# Substitutions in a nanobody against a Heliobacteriaceae minor capsid protein

The target was a minor capsid protein from Heliobacteriaceae, possibly a single domain of it.

Target sequence: MKVMDLIQYLCNRVEAVYFANRFPPTGPDDCVVVTIFGGGPPDRNIRRPSFQVMVRSKHPAQAEQKAGEFLDMLHQKRGFQIGSEQVILCNAQNSAPLYAGTDENGRSFYSVNFSILLEVD

Starting nanobody (VHH), numbered sequentially along the chain: EVQLVESGGGVVQPGGSLRLSCAASGFNLNDYISYWYRQAAGIERELIASILGDSPGAYVDSVKGRFTISRDNSENTMYLQMNSLRAEDTGLYYCAAFVVDDGREYFYWGQGTLVTVSS

Nothing was measured in a lab: the structures were computed, and each effect was called from a model's assessment of the interface.

## Design 1: S55A

For S55A, the model expected binding to rise. Ser55, in the binder's CDR2, had only grazed target Gln8, Cys11 and Asn12, whereas alanine settled against Cys11 and Asn12. A small nonpolar group apparently suited this stretch of helix better than a hydroxyl, which costs energy to pull out of water. This became the working design.

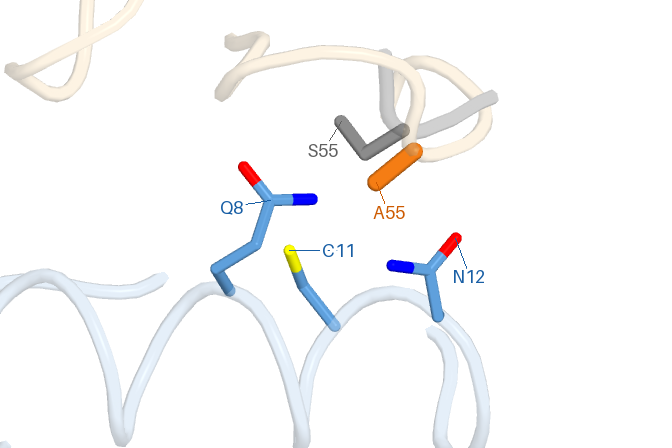
S55A beside target Gln8, Cys11 and Asn12, with the old side chain in gray, the new one in orange and target residues in blue. Each close-up shows one of several predicted models, with close polar atoms joined by dashes; only those that persist from model to model count as bonds in the text.

## Design 2: E105I

The E105I variant was one to drop, predicted to bind far worse. Glu105 in CDR3 had hydrogen-bonded to target Asn21 and formed a salt bridge with target Arg22. Isoleucine's side chain can do neither, and the model could no longer place the binder reliably. This target loop seemed to need a polar partner.

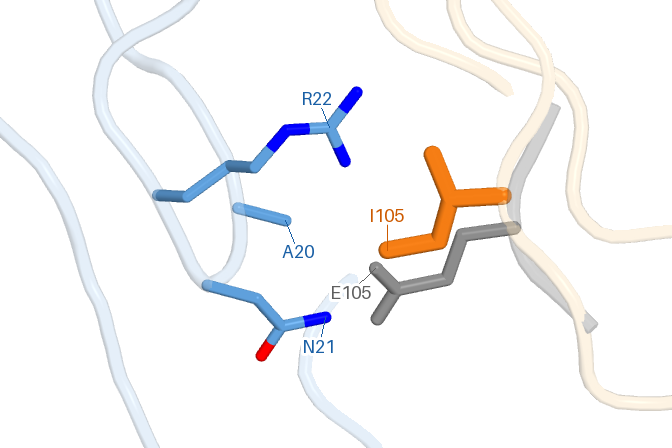
E105I with target Ala20, Asn21 and Arg22.

## Design 3: Y32V+G53Y

The Y32V+G53Y variant was predicted to bind much less avidly than the working design. In CDR1, Tyr32 had rested on target Met4, which valine hardly reached. In CDR2, Tyr53 leaned on target Gln8, but the backbone hydrogen bonds to Gln8 from binder positions 52 and 53 disappeared. Binder Val100 took over from Phe98 against target Met4, and binder Phe107 left target Phe19.

Replacing glycine with a large ring may have disturbed the CDR2 backbone, though neither substitution was tested alone. Both were discarded.

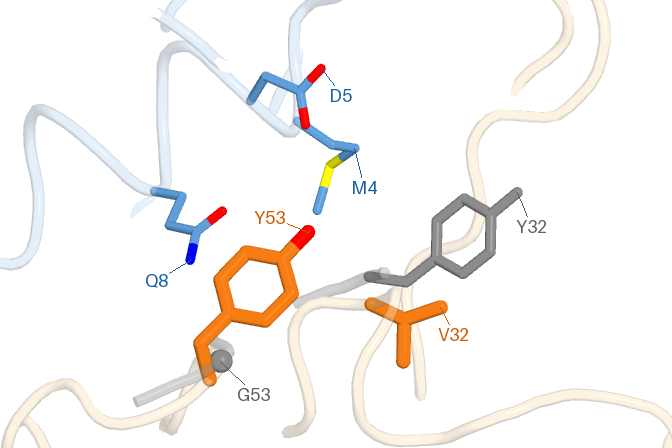
Y32V+G53Y near target Met4, Asp5 and Gln8.

## Design 4: D54T+F98Y

The model flagged D54T+F98Y as probably indistinguishable from the working design. Position 54 in CDR2 skimmed target Gln8 and Asn12 with either side chain. In CDR3, Tyr98 kept the phenylalanine's contacts with target Met4 and Ala20 and added a hydrogen bond to target Asn21. That bond may only have repaid the cost of taking the hydroxyl out of water. Neither substitution was kept.

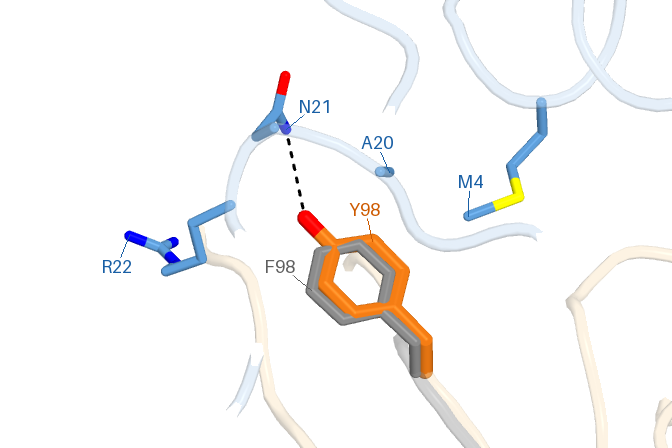
F98Y among target Met4, Ala20, Asn21 and Arg22.

## Design 5: I33E+D54I+F107Y

The I33E+D54I+F107Y variant was expected to show much weaker binding, and it was set aside. Ile33 in CDR1 had sat against target Met4, Ile7, Tyr18 and Phe19. Binder Asp54 had been peripheral, and Phe107 in CDR3 had touched target Phe19.

No dependable binding arrangement emerged for the variant. Putting a charged glutamate into the hydrophobic patch was the most plausible cause, but the three effects could not be separated.

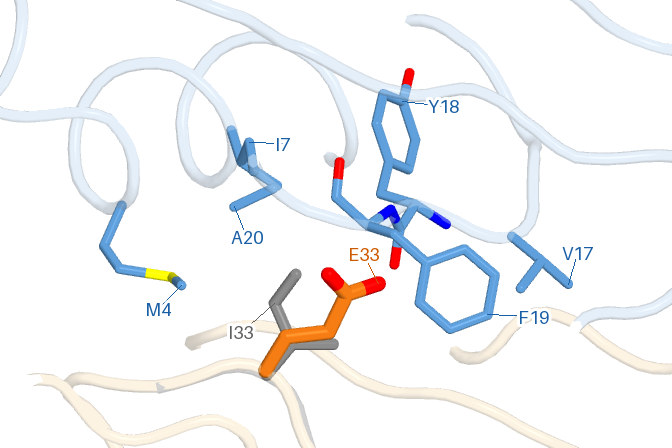
I33E, with the variant laid onto the earlier design's pose, near target Met4, Ile7, Tyr18 and Phe19.

## Design 6: L52F

For L52F, the model expected affinity to go up. Leu52 in CDR2 had contacted target Ile7, Gln8 and Cys11, and phenylalanine covered these while also reaching Met4. Binder Val99 and Val100 picked up target Met4 too, with Val100 extending to target Val3.

The CDR2 backbone hydrogen bonds to target Gln8 were absent from this structure, as were the contact of binder Tyr32 with Met4 and the salt bridge from binder Lys64 to target Glu15. Broader nonpolar coverage of the helix apparently outweighed those losses. L52F joined S55A in the working design.

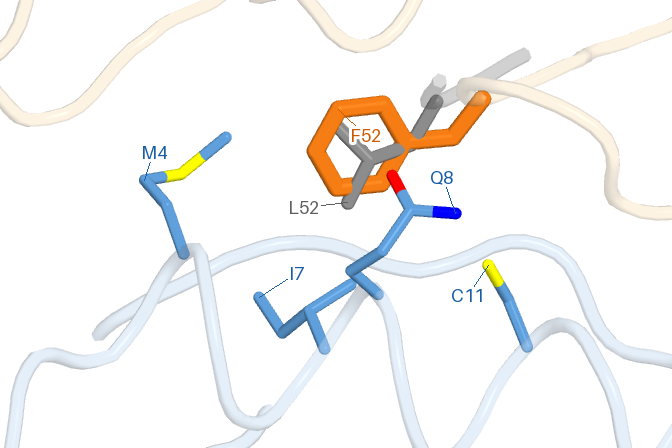
L52F against target Met4, Ile7, Gln8 and Cys11.

## Design 7: Y35F+F52L+G57I

The Y35F+F52L+G57I variant was a reject, with far worse predicted binding. The model found no convincing placement, leaving only the old contacts as a guide. Y35F removed the CDR1 hydroxyl that had bonded to the backbone of target Tyr18, F52L undid the previous gain, and G57I added bulk where CDR2 had brushed target Glu15. Any of these could have contributed.

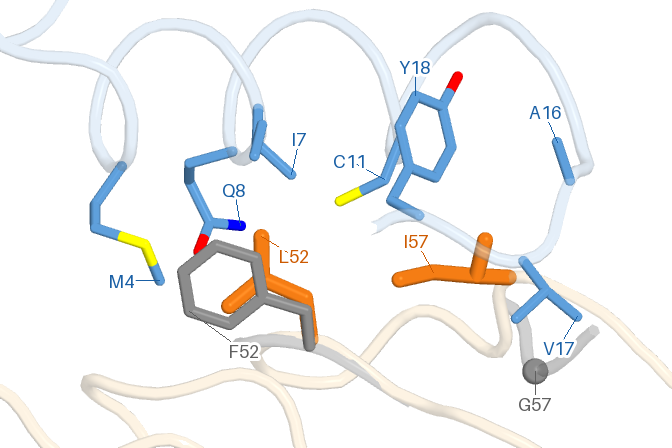
F52L and G57I, with the variant laid onto the earlier design's pose, near target Met4, Ile7, Gln8, Cys11, Ala16 and Val17.

## Design 8: V99T+F107Y

The V99T+F107Y variant was, by the model's estimate, likely to bind more avidly than the working design. In CDR3, Thr99 touched target Met4 more lightly than valine had. Binder Phe107 had just reached target Thr26, and tyrosine made glancing contact with both Thr26 and Phe19.

These contacts did not explain the gain. Each substitution added a hydroxyl, which might suit a partly exposed site, but neither could be credited alone. Both were carried forward.

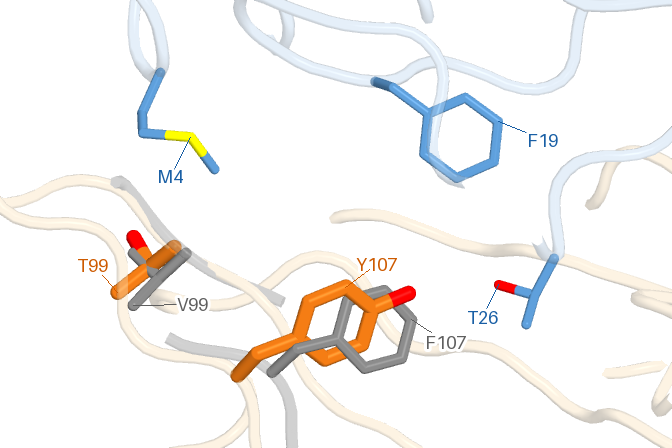
V99T+F107Y with target Met4, Phe19 and Thr26.

## Design 9: I33Y

I33Y was flagged in the prediction as probably far looser than the working design. Binder Tyr33 kept isoleucine's contacts with target Met4 and Ile7 and added Tyr18. Elsewhere, however, binder Ala58 lost target Val17, binder Val60 lost target Pro28, and binder Phe52 lost a backbone hydrogen bond to target Gln8 that the working design showed in this comparison. The larger ring probably pushed neighboring parts of the interface apart, so Ile33 stayed.

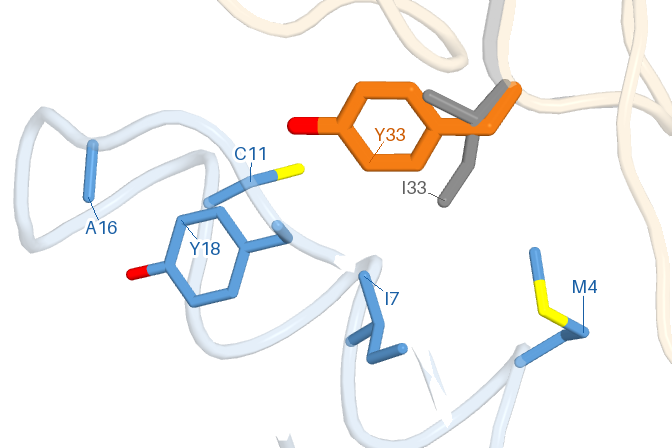
I33Y among target Met4, Ile7, Cys11, Ala16 and Tyr18.

## Design 10: L29I

The L29I variant was expected to bind on par with the working design. This CDR1 position had no consistent contact with the target before or after, so exchanging similar hydrophobic side chains presumably left the interface alone. Leu29 was retained.

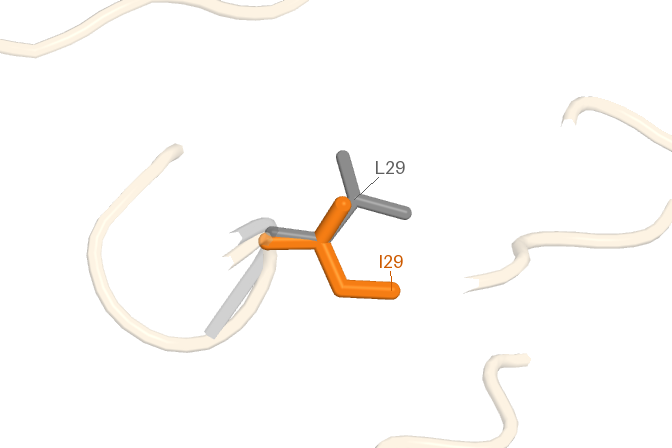
L29I, with no target residue close enough to draw.

## Design 11: S34M

For S34M, the model expected binding to hold. Although it lay between two contacting residues in CDR1, position 34 did not engage the target as either serine or methionine. Binder Glu105 regained a hydrogen bond to target Asn21 without evident benefit, and the working design stayed as it was.

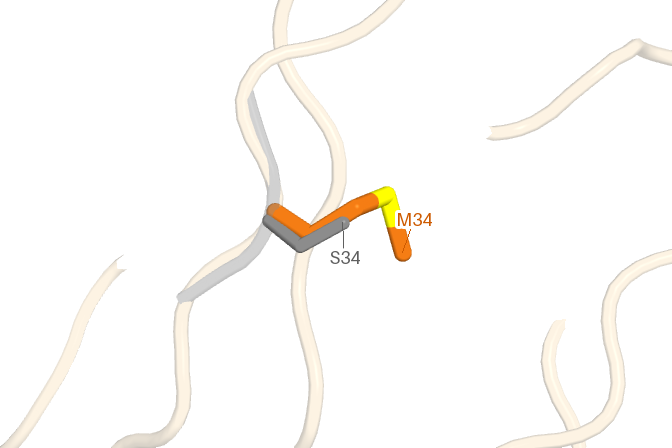
S34M, with no target residue within drawing distance.

## Design 12: F52N

The F52N variant was a drop, modelled as binding the target worse. Binder Phe52 had spanned target Met4, Ile7, Gln8 and Cys11, with a backbone hydrogen bond to Gln8. Asparagine kept only the Cys11 contact. Together with the leucine comparison, this suggested that the position rewarded a broad hydrophobic surface lying across the helix.

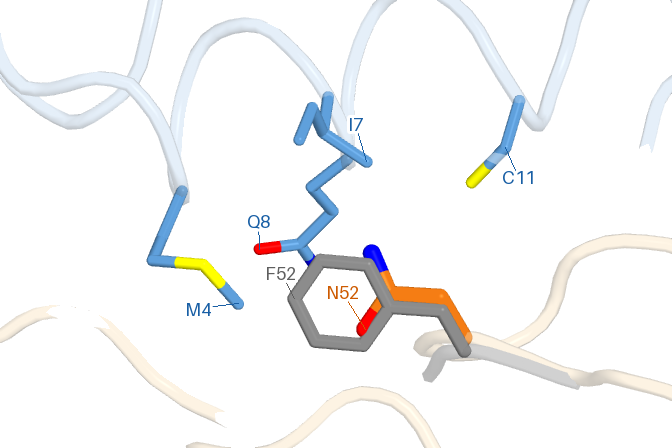
F52N facing target Met4, Ile7, Gln8 and Cys11.

## Design 13: S34M+F98L+E105N

The S34M+F98L+E105N variant was predicted to bind more avidly than the working design. Binder Met34 still stayed clear of the target, while binder position 98 moved from target Ala20 to Phe19 on becoming leucine. Binder Asn105 gave up glutamate's salt bridge with target Arg22 and hydrogen-bonded to target Asn21 and the Ala20 backbone. Binder Val60 lost contact with target Pro28.

An amide can both donate and accept hydrogen bonds, which may have suited this loop. Since S34M alone had been neutral, the CDR3 pair was the likelier source of the gain, though its members were not separated. All three entered the working design.

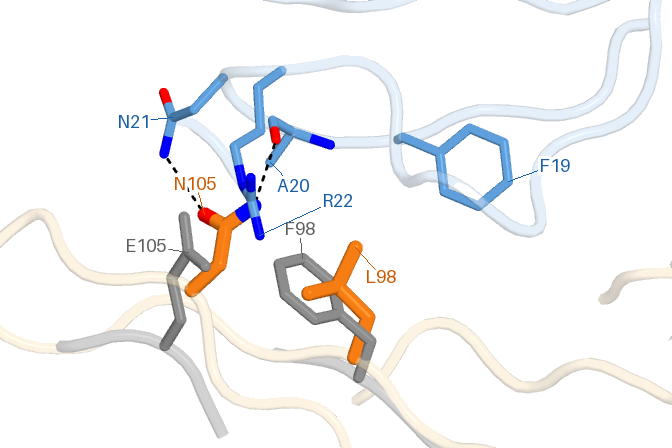
F98L and E105N along target Phe19, Ala20, Asn21 and Arg22.

## Design 14: N28T+Y32V+N105D

The model flagged N28T+Y32V+N105D as probably no different from the working design. In CDR1, position 28 remained off the interface, and position 32 only brushed target Met4 either way. Binder Asp105 traded asparagine's hydrogen bonds for a salt bridge with target Arg22. Meanwhile binder Leu98 gained target Ala20, binder Tyr107 gained target Phe19, and the backbone of binder Gly103 bonded to target Asn21.

One polar way of holding the loop seemed to compensate for another. None of the three was adopted.

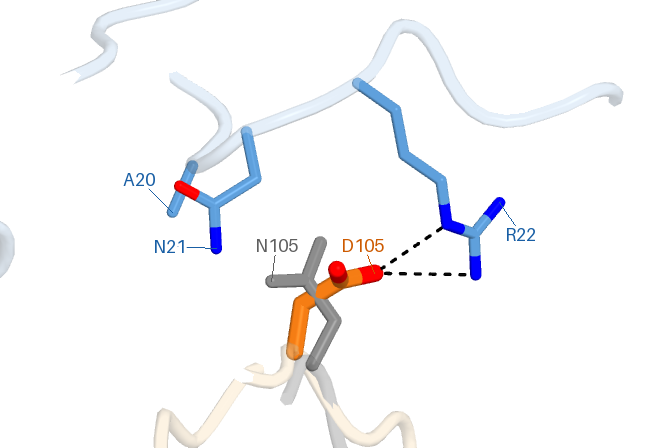
N105D beside target Ala20, Asn21 and Arg22.

## Design 15: D54P

The D54P variant was expected to match the working design in binding. Like aspartate, proline at this CDR2 position made only faint contact with target Gln8 and Asn12. The charge therefore appeared dispensable and the stiffer backbone tolerable, but the substitution was not carried forward.

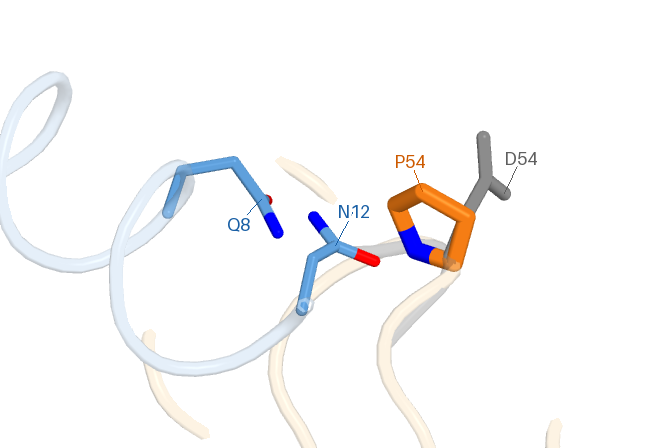
D54P near target Gln8 and Asn12.

## Design 16: Y32T+I33N+P56R

For Y32T+I33N+P56R, the model expected binding to fall sharply. Binder Asn33 merely skimmed target Met4, Ile7 and Tyr18, where isoleucine had fitted against the first two. Binder Thr32 lost a light contact with Met4, and Arg56 in CDR2 lost proline's light contacts with target Cys11 and Asn12. Binder Leu98 also came away from target Phe19.

Lost hydrophobic packing at position 33 was the leading suspect, although it was not isolated. The variant was discarded.

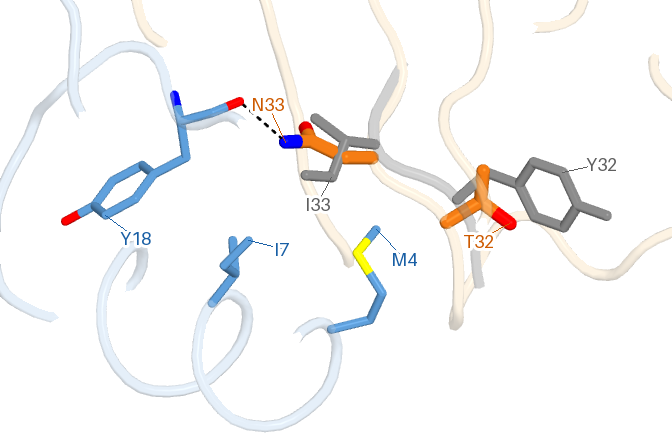
Y32T and I33N with target Met4, Ile7 and Tyr18.

## Design 17: R104I

The R104I variant brought no predicted gain and no loss. Neither side chain at this CDR3 position held a lasting contact with the target, which probably explained why isoleucine was harmless here despite its poor showing next door at binder position 105. Arg104 remained.

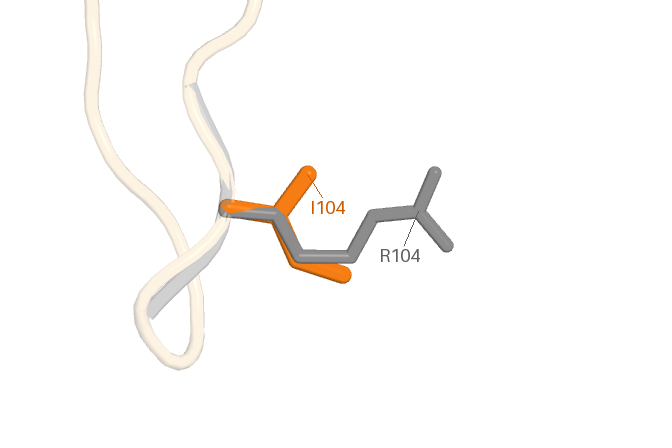
R104I, with no target residue near enough to be shown.

## Design 18: V100R

The V100R variant was computed to bind far less avidly than the working design. Val100 in CDR3 had nestled against target Val3 and Met4, and arginine found no stable contact. Binder Leu98 lost target Phe19, and binder Asn105 lost its hydrogen bond to target Asn21.

A new backbone hydrogen bond from Asn105 to target Arg22, and packing of binder Tyr107 against target Phe19 and Pro24, did not compensate. The long, charged side chain probably could not use valine's nonpolar site and shifted the loop. Val100 was kept.

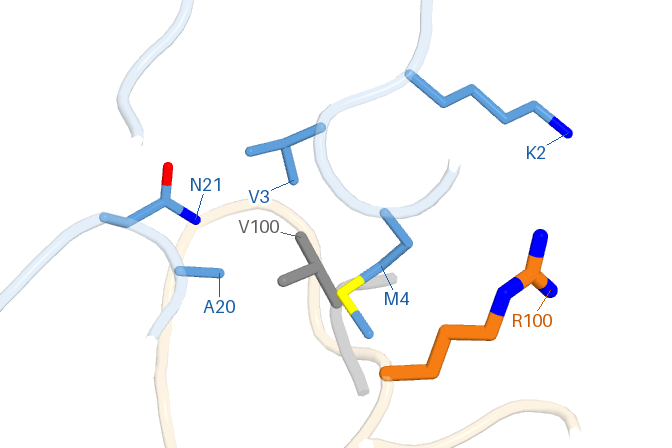
V100R with target Lys2, Val3, Met4, Ala20 and Asn21.

## The final design: S34M+L52F+S55A+F98L+V99T+E105N+F107Y

Design 13 was the best overall. It had a confidently modelled interface and was predicted to bind far better than the starting nanobody.

Final sequence: EVQLVESGGGVVQPGGSLRLSCAASGFNLNDYIMYWYRQAAGIERELIASIFGDAPGAYVDSVKGRFTISRDNSENTMYLQMNSLRAEDTGLYYCAALTVDDGRNYYYWGQGTLVTVSS

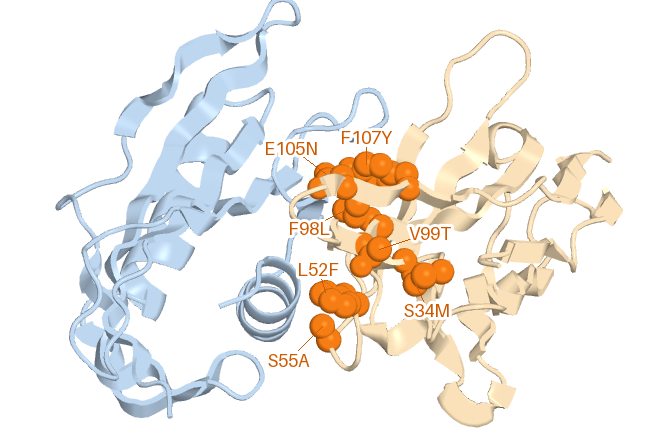
The whole final complex, with the target in pale blue, the binder in pale orange and the side chains that differ from the start as orange spheres.

## What this target wants from a binder

The predictions favored well-fitted hydrophobic side chains along the target helix from Val3 to Asn12. On the binder, that meant isoleucine at 33, phenylalanine at 52, alanine at 55 and valine at 100.

At the target's Ala20 to Arg22, they favored a polar partner at binder position 105, where asparagine, aspartate and glutamate all found interactions. Binder Leu98 covered nearby target Phe19, although it was, like Thr99 and Tyr107, favored only as part of a combination.

Unchanged binder residues carried the rest of the interface. Tyr35 and Tyr37 hydrogen-bonded to the target's Tyr18 backbone and Thr26, respectively, while Leu47 and Ala58 packed around target Val17. None was varied alone, so their importance was inferred from contacts. Binder positions 28, 29, 34, 54 and 104 tolerated at least one change.

The predictions argued against a bulky ring at binder position 33, and probably against polar or charged residues there too. They also disfavored a small polar residue at 52, arginine at 100, isoleucine at 105 and, less certainly, added bulk at Gly53.